# Reading a nanobody interface, one swap at a time

The target is isochorismatase from Desulfovibrio, shown here in a form that may be one domain of the protein: MKLFTTCVMACLLLFAPHAATAEYRDILQEWGAVQVPEKPPVQAVSVDHSTTALLILDIEELTCNEERRPRCLETVPRIEALMRKARNAGMPVIYSLTTRGTRESILPPVTPRQIDPVVQSSVDKFFNTPLAAILDDMRIKAVIVTGTAAHGAVLHTATGAAQRGLQVILPVDALSASSLYIEQAAVWLLHTGPATSQRLILTRTADISVQ

The binder is a nanobody, and this is its starting sequence: QVQLVESGGGPVEAGGSLRLSCAASGRNASKLTVAWFRQAPGKEREFLSVLFSWSDTPSIADSVKGRFTMSRDPAKITVYLQMNGLKPEDTAVYYCAAVPRYRPSSPDIDDVFDDWGQGTQVTVSS

Folding the sequences together gives this model.
């Protein structure tokens, strides 16, 4: 009995150091060990109204409501304030819709004017839409990307803009998803992404100056 | 610079219909954003509709939605305003305006358009 117990304790000590070695594990095996990275920095930014456009993506009744995305509702007053600032400076404001949306489904605080461009797509707002041609017509060099969902329209459209050589300005208080994890992941992917990191500025709506 | 000529105006009875045409000619007429406006006597010019160079679906002002629509002839650089259910208050001079590169960078929509037609009179009798 005592000798067997001593042998088991010695074997467990030998296995404990070996269990700490670097054997490959896939990401699902490593899931619980993943450390949350340090939050990326935000900065104030000044944009040129003549070469910048504000994108308001998929802020609609079906995407932006208390049941589906309560955090989206919190972003609406912030997006509205930025929209008013953009319009007062003569900066273009461009909207997107989901495939089920209409101009009338856009939430009233951010209602498009009749003359504001609206594009419609399921996720990436450049895909099978005139968005790239619209931005080129306006000689846009930078886009401020706002809306929902963070991992859908925001992530894919911001990536599409960066890949087209545009500066991407991402106010972190103007994007939303159904969970904080989704919002955090979307911001992290844009911050570190090989197509986006060199062209991304993280900011807050109040810290955008329009010149 | 693009030259614009409106046609198709004239007298019409209340409840009737008219189709206005805007024919573009001159340089840089490959792709245009075209808008319709009207101006009644003693009133400010009113925006009616726009057809963007990148779209076949017009944006129509709320005041005429359901009665007016806008289209483009794909074989020609001609744009149309179809006006149905006309009323005496639709009596005005109707203008088309165009710009090759649309940029809504001014609070005043009129400043967006580079070229304007001379206008065509529409008179709706009661």
């Amino acid at each position: 009995m005592k000798l067997f117990t001593t042998c088991v304790m010695a074997c467990l000590l030998l296995f404990a150091p070996h269990a700490a070695t670097a054997e490959y594990r896939d990401i699902l095996q490593e899931w619980g060990a993943v450390q949350v990275p340090e939050k990326p920095p935000v900065q104030a930014v000044s944009v040129d109204h003549s070469t910048t456009a504000l994108l308001i993506l998929d802020i609609e009744e079906l995407t932006c409501n208390e049941e589906r995305r309560p955090r989206c509702l919190e972003t609406v007053p912030r997006i509205e304030a930025l929209m008013r600032k953009a319009r007062n400076a003569g900066m273009p404001v461009i909207y997107s819709l989901t495939t089920r949306g209409t101009r009338e489904s856009i939430l009233p605080p951010v209602t498009p004017r009749q003359i504001d461009p609206v594009v419609q797509s399921s996720v990436d707002k450049f895909f099978n839409t005139p968005l790239a041609a619209i931005l080129d017509d306006m000689r846009i060099k930078a886009v401020i990307v706002t809306g929902t969902a963070a991992h859908g329209a925001v992530l894919h459209t911001a990536t599409g803009a960066a890949q087209r050589g545009l500066q991407v300005i991402l106010p972190v208080d103007a994007l939303s998803a159904s969970s904080l994890y989704i919002e955090q992941a979307a911001v992290w992917l844009l911050h570190t992404g090989p197509a986006t990191s060199q062209r991304l500025i993280l900011t807050r709506t109040a810290d955008i100056s329009v010149q | 610079q693009v030259q614009l000529v409106e046609s198709g105006g004239g007298p019409v009875e209340a409840g009737g219909s008219l189709r206005l045409s805007c024919a573009a000619s001159g340089r840089n007429a490959s792709k245009l954003t075209v808008a319709w406006f009207r101006q009644a006597p003693g009133k400010e010019r009113e925006f009616l509709s726009v057809l963007f160079s990148w779209s076949d679906t017009p944006s129509i002002a709320d005041s005429v939605k359901g009665r007016f629509t806008m289209s483009r002839d794909p074989a020609k650089i001609t744009v149309y305003l179809q006006m149905n259910g006309l009323k005496p208050e639709d009596t005005a001079v109707y203008y088309c305006a165009a710009v090759p590169r649309y940029r809504p960078s001014s609070p005043d929509i009129d400043d967006v358009f580079d070229d304007w037609g001379q206008g065509t009179q529409v008179t709706v009798s009661s």

Nothing here was tested at the bench: the structures and the effects on binding all come from a prediction model. Residues are numbered sequentially along each chain as shown.

## Phe52 and Tyr102, facing Ile115

Step 1 was F52L, in the binder's CDR2 loop. The model's scoring of F52L against the target placed it far below the parent sequence, meaning the best design so far, which at this point was the starting one. In the parent, the binder's Phe52 rested against the target's Ile115. With leucine there, the model could not settle on a binding arrangement. Leucine is still hydrophobic, but it is smaller and has no aromatic ring, so the loss of that flat surface may be what mattered. The parent was kept.

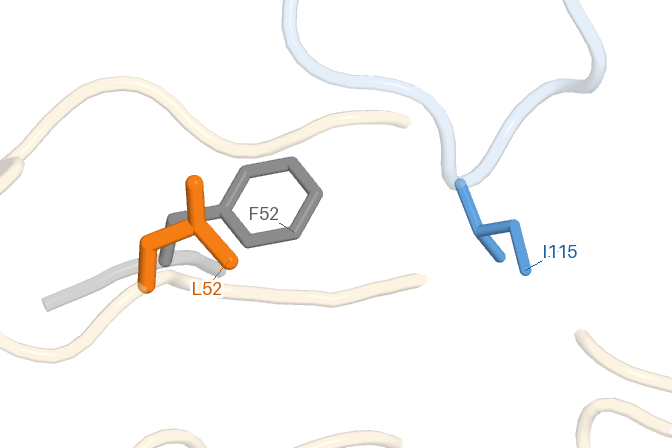
Close-up of F52L beside the target's Ile115, with the old side chain in gray, the new one in orange and the target in blue. Only one of the repeated predictions is pictured each time, with dashes for its possible hydrogen bonds; the description keeps to bonds found in a majority of the models.

Step 2 was Y102I, in CDR3. What Y102I did to binding, by the model's estimate, was weaken it severely. The parent's Tyr102 used its side chain to hydrogen-bond to the backbone of the target's Ile115, and it also lay against Met138. The variant gave no dependable pose, so its new contacts can't be read. Isoleucine offers grease but no ring, which probably makes it a poor stand-in here. The parent stayed in place.

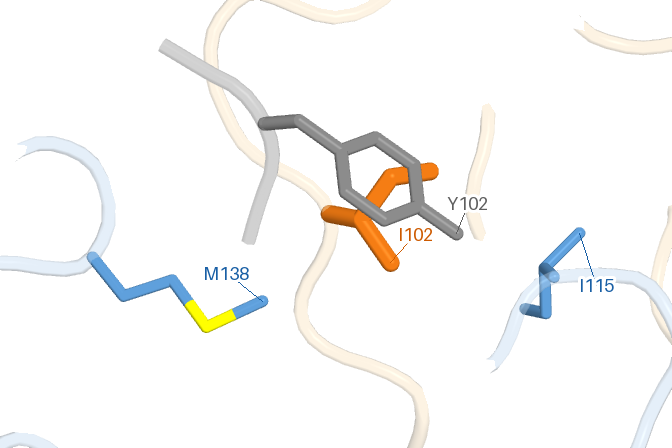
Close-up of Y102I, with the target's Ile115 and Met138.

## Trp54 and the start of CDR3

Step 3 was W54V, in CDR2. The W54V variant showed reduced predicted binding to the target, a plain loss though not a collapse. The parent's Trp54 covered three target residues: Pro117, Pro130 and Ile134. The much smaller valine touched only Ala133, and the whole binder shifted. Phe52 moved from Ile115 to Ile134, Ser59 lost its hydrogen bond to the backbone of Gln114, and Lys65 lost its salt bridge with Glu104. Asp62 of the binder picked up a hydrogen bond to the backbone of the target's Arg103, but it also came near Glu104, which carries the same charge. The likeliest reading is that valine is too small to hold the tryptophan's place. The parent carried on unchanged.

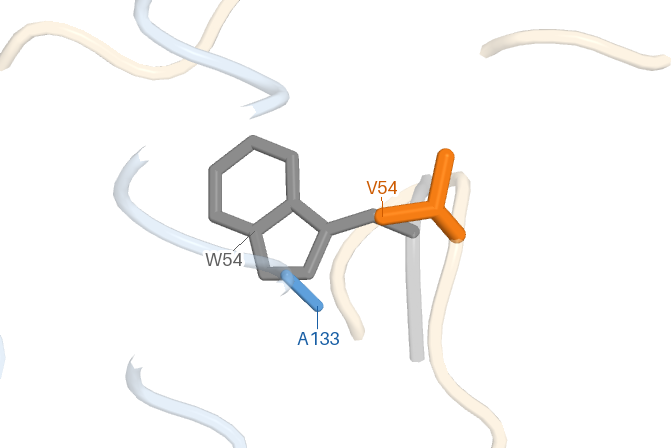
Close-up of W54V, with the old binder laid onto the new pose and the target's Ala133 drawn.

Let's talk about step 4, which combined F52N, R101Y and R103P. Together they were predicted to hurt binding to the target badly. In the parent, Phe52 packed on Ile115. Arg101 hydrogen-bonded to the backbone of Asp136 but sat close to Arg139, a like charge. Arg103 hydrogen-bonded to the backbones of Ser50 and Met138 and also lay against Met138. No reliable pose came back for the triple variant. Its swaps removed a hydrophobic ring and two positive charges at once, so the damage can't be pinned on any one of them. The parent was retained.

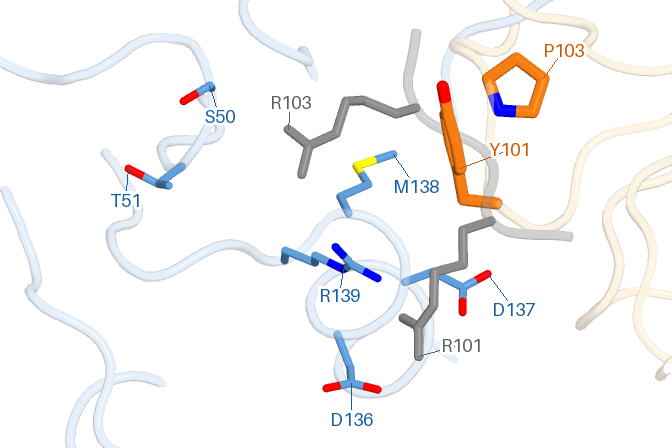
Close-up of R101Y and R103P, laid onto the earlier design's pose, with the target's Ser50, Thr51, Asp136, Asp137, Met138 and Arg139.

Step 5 was R101K, at the start of CDR3. Scoring of R101K placed it far above the parent sequence, again as a prediction. The old Arg101 had its hydrogen bond to the backbone of Asp136 and its awkward closeness to Arg139. The new Lys101 formed a salt bridge with the target's Asp137 instead, and the clash of charges at this position was no longer listed. Nearby, the binder's Arg103 gave up its hydrogen bond to the backbone of Ser50 and moved against Arg139. Trading a like-charge neighbor for an opposite one is a sensible explanation for the gain. R101K became part of the parent sequence.

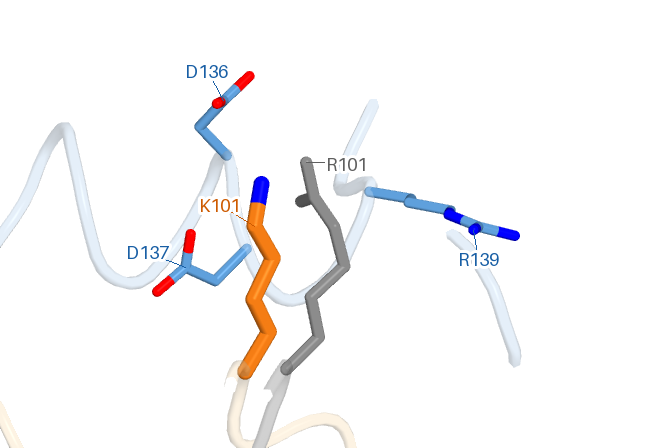
Close-up of R101K, with the target's Asp136, Asp137 and Arg139.

## Tyr102, Ser59 and Ile109

Step 6 was Y102H. What Y102H was predicted to do to binding was weaken it severely. In the updated parent, Tyr102 kept its hydrogen bond to the backbone of Ile115 and packed on Pro117 as well as Met138. With histidine, the predicted complex lost its definition. Histidine does have an aromatic ring, but a smaller and more polar one, which may suit these hydrophobic neighbors less well. The swap was not carried forward.

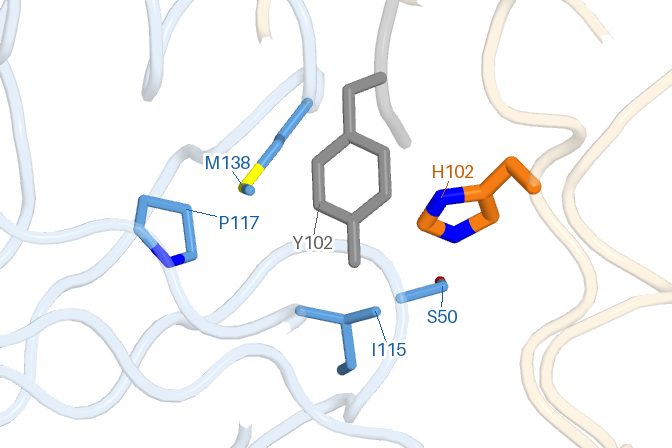
Close-up of Y102H, laid onto the earlier design's pose, with the target's Ser50, Ile115, Pro117 and Met138.

Step 7 was S59Q, in CDR2. The S59Q variant showed greatly reduced binding to the target in the model. This happened even though Gln59 kept the hydrogen bond to the backbone of Gln114 and added one to the target's Arg103. The losses were elsewhere in the binder: Asp62 no longer hydrogen-bonded to Gln114, Pro104 came away from Met138, and the backbone of Ser105 lost its hydrogen bond to His49. Glutamine's longer side chain may have disturbed the fit around it. The parent kept its serine.

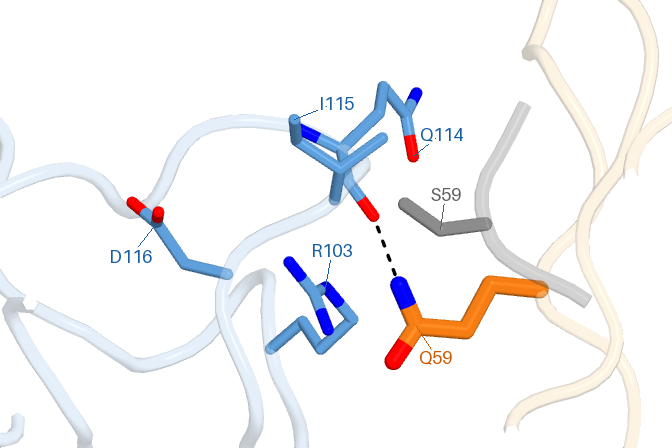
Close-up of S59Q, with the target's Arg103, Gln114, Ile115 and Asp116.

Let's talk about step 8, I109K, toward the far end of CDR3. It was predicted to hurt binding to the target badly. Ile109 had packed on the target's Ile115, one hydrophobic side chain against another. The lysine version produced no trustworthy pose. Placing a charge against a greasy residue is usually costly, and that is the probable reason here. The parent was unchanged.

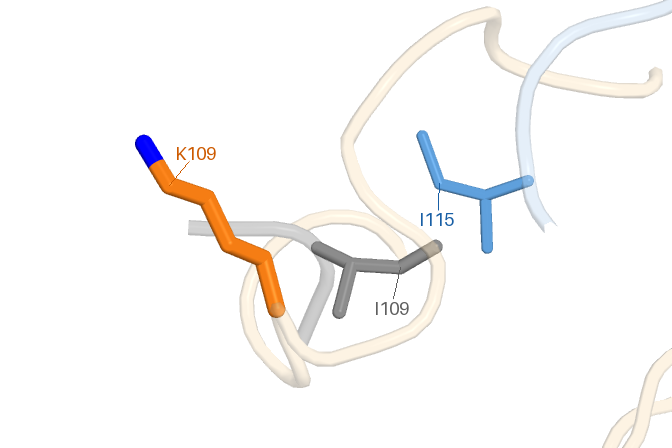
Close-up of I109K, laid onto the earlier design's pose, with the target's Ile115.

## Along the CDR3 loop

Step 9 joined Y102K, R103S and S105G. The model's scoring of the trio against the target placed it far below the parent sequence. Tyr102 had been holding Ile115, Pro117 and Met138. Arg103 had packed on Met138 and Arg139, despite sharing a charge with the latter. Ser105 had used its backbone to hydrogen-bond to His49. None of these contacts could be traced in the variant, whose pose was too uncertain. Lysine for tyrosine again removes a ring from a hydrophobic spot, but the shares of the three swaps can't be separated. All three were dropped.

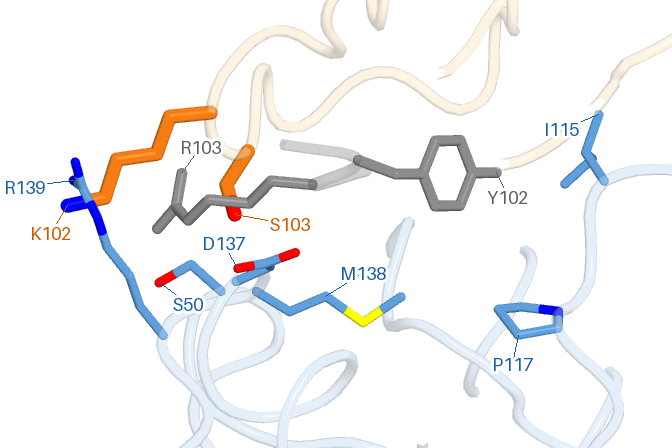
Close-up of Y102K and R103S, laid onto the earlier design's pose, with the target's Ser50, Ile115, Pro117, Asp137, Met138 and Arg139.

Step 10 was Y102M. What Y102M did to predicted binding was weaken it severely. The same Tyr102 contacts were at stake, with Ile115, Pro117 and Met138, and the model again failed to commit to a pose. Methionine is long and hydrophobic, so grease alone does not seem to be enough at this position; the missing aromatic ring is the likely difference. The parent kept its tyrosine.

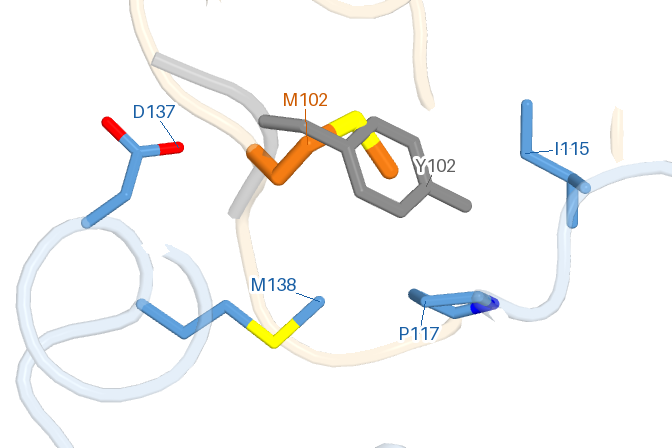
Close-up of Y102M, with the target's Ile115, Pro117, Asp137 and Met138.

Step 11 put W54Y, K101R and S105N together. The triple variant showed much reduced binding to the target, as modelled. In the parent, Trp54 packed on Pro117, Pro130 and Ile134, Lys101 had its salt bridge with Asp137, and the backbone of Ser105 reached His49. The variant had no clear pose to compare. It undid the lysine gained in step 5 and also shrank the tryptophan to a smaller ring, and either change could have contributed. The parent was left as it was.

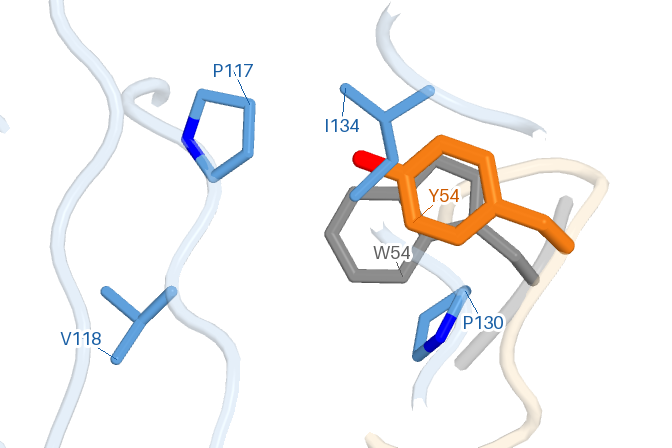
Close-up of W54Y, with the target's Pro117, Val118, Pro130 and Ile134.

Let's talk about step 12, which brought in P104N, S105H and I109F. The set was expected to hurt binding to the target badly. Pro104 had packed on Pro92 and Met138, Ser105 had its backbone hydrogen bond to His49, and Ile109 lay against Ile115. The modelled complex was too uncertain to show what replaced them. Asparagine is more polar than proline and so a weaker match for Pro92 and Met138, but nothing here isolates its effect. The parent continued.

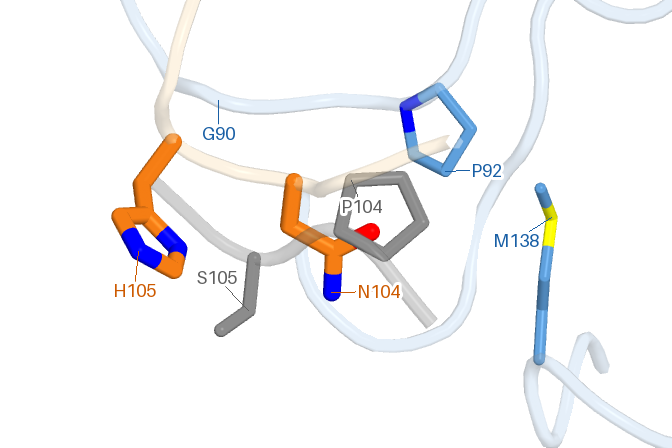
Close-up of P104N and S105H, with the target's Gly90, Pro92 and Met138.

## Ser59, Ser105 and Trp54

Step 13 was S59I. Scoring of S59I placed it far below the parent sequence in the prediction. Ser59 had hydrogen-bonded to the backbone of the target's Gln114 and packed on that residue too. With isoleucine, no firm pose emerged. Its side chain cannot form hydrogen bonds, which probably accounts for at least part of the loss. The serine stayed.

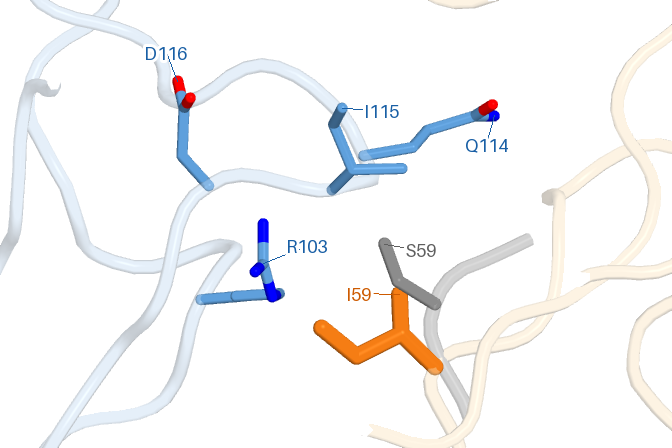
Close-up of S59I, with the target's Arg103, Gln114, Ile115 and Asp116.

Step 14 was S105R, in the middle of CDR3. What S105R did to predicted binding was strengthen it, by a plain margin. The backbone of residue 105 kept its hydrogen bond to His49, as might be expected when only the side chain changes. The binder's Arg103 regained a hydrogen bond to the backbone of Ser50. The arginine side chain itself had no listed contact, so the contacts only partly explain the gain. S105R joined the parent sequence.

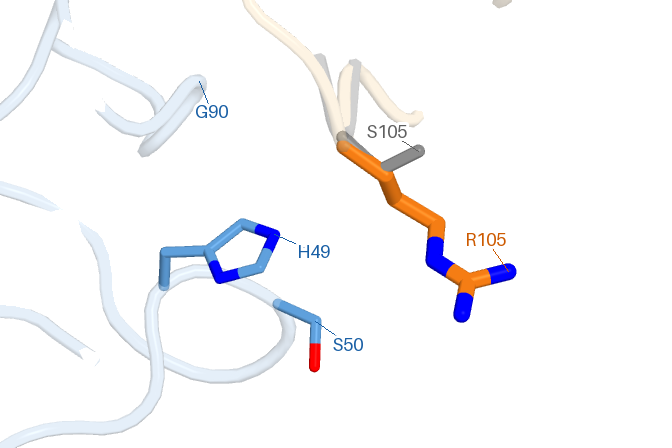
Close-up of S105R, with the target's His49, Ser50 and Gly90.

Step 15 was W54R. The W54R variant showed strongly reduced binding to the target, by the model's reckoning. Trp54 still covered Pro117, Pro130 and Ile134 in the parent, and the arginine version gave no usable pose. A charged, non-aromatic side chain is an unlikely partner for that hydrophobic group. The tryptophan was kept.

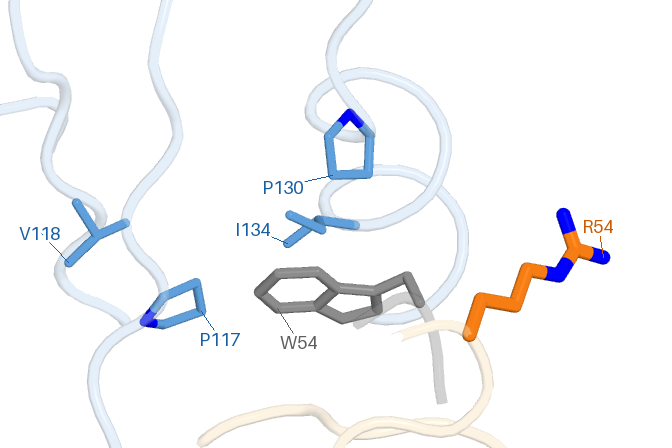
Close-up of W54R, laid onto the earlier design's pose, with the target's Pro117, Val118, Pro130 and Ile134.

## Ser59, Tyr102 and Val112

Let's talk about step 16, S59T. It was predicted to hurt binding to the target, plainly but less than S59Q or S59I. Thr59 kept a hydroxyl group, yet it lost the hydrogen bond to the backbone of Gln114 and made only slight contact with the target's Arg103 and Gln114. Tyr102 and Phe113 of the binder both gained packing on Ile115, which did not make up the difference. Threonine's extra branch may keep it from sitting as serine did. The parent held.

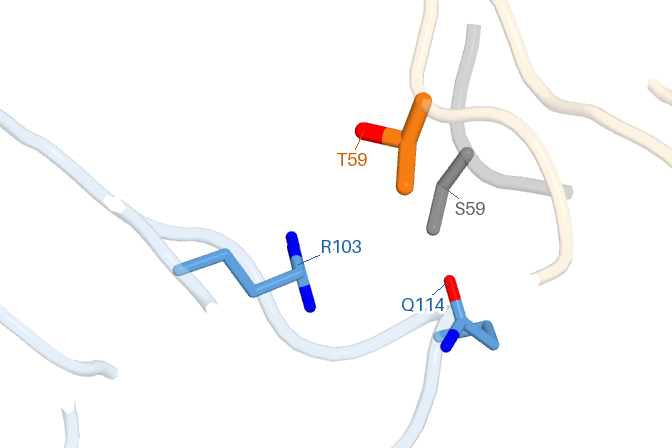
Close-up of S59T, with the target's Arg103 and Gln114.

Step 17 combined S59N, Y102F and V112Y. The model's scoring of the three against the target placed them above the parent sequence, by a plain margin. Asn59 kept both of serine's contacts with Gln114. Phe102 lost the hydrogen bond to the backbone of Ile115 but packed on Ile115, Pro117 and Met138. Val112 had made no steady contact, while Tyr112 hydrogen-bonded to Arg113 and packed on Ile115. Val50 also reached Ile115, and Arg105 reached Ser50, while Asp62 lost its hydrogen bond to Gln114. The added aromatic contact from Tyr112 is a plausible source of the gain, though the three swaps were never separated. All three were carried forward.

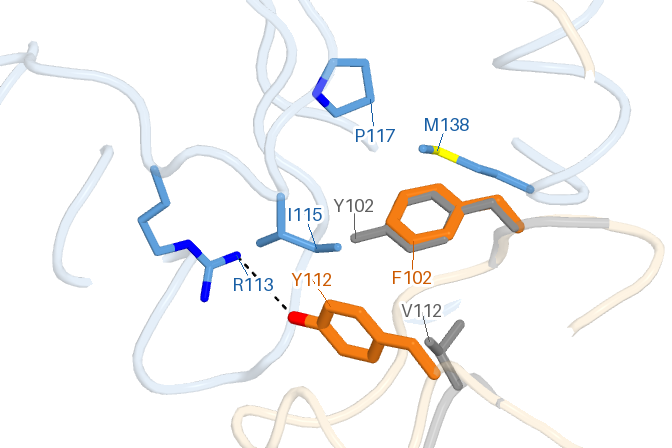
Close-up of Y102F and V112Y, with the target's Arg113, Ile115, Pro117 and Met138.

That variant is the overall best design, predicted to bind far better than the starting one: QVQLVESGGGPVEAGGSLRLSCAASGRNASKLTVAWFRQAPGKEREFLSVLFSWSDTPNIADSVKGRFTMSRDPAKITVYLQMNGLKPEDTAVYYCAAVPKFRPRSPDIDDYFDDWGQGTQVTVSS

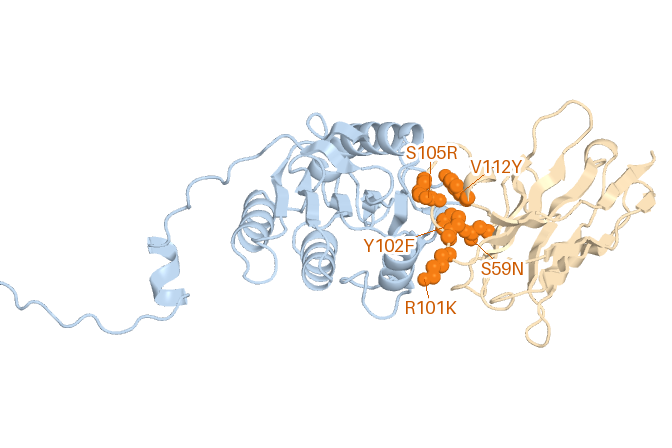
The whole final complex, with the target in pale blue, the binder in pale orange, and the side chains that differ from the start as orange spheres.

## What this target wants from a binder

The predictions favor a hydrophobic cluster around the target's Ile115. In the final design, Phe47, Val50, Phe52, Phe102, Ile109, Tyr112 and Phe113 all touch it. Phe52 should stay aromatic, since even leucine failed. Position 102 wants a large aromatic ring: isoleucine, histidine and methionine each failed alone, while phenylalanine was accepted in a winning combination. At position 109, a lysine is best avoided.

Trp54 is the binder's grip on Pro117, Pro130 and Ile134. Valine and arginine both cost binding there, and tyrosine appeared only in a losing group.

Position 59 favors a compact polar side chain that can hydrogen-bond to the backbone of Gln114. Serine worked, and asparagine did so alongside other swaps. Glutamine, isoleucine and threonine all lost ground.

Near Asp137 and Arg139, the predictions favor lysine over arginine at position 101. Arginine at position 105 helped on its own, close to His49 and Ser50. Arg103 and Pro104 keep useful-looking contacts in the final design, but they were changed only in groups, so their individual worth remains open.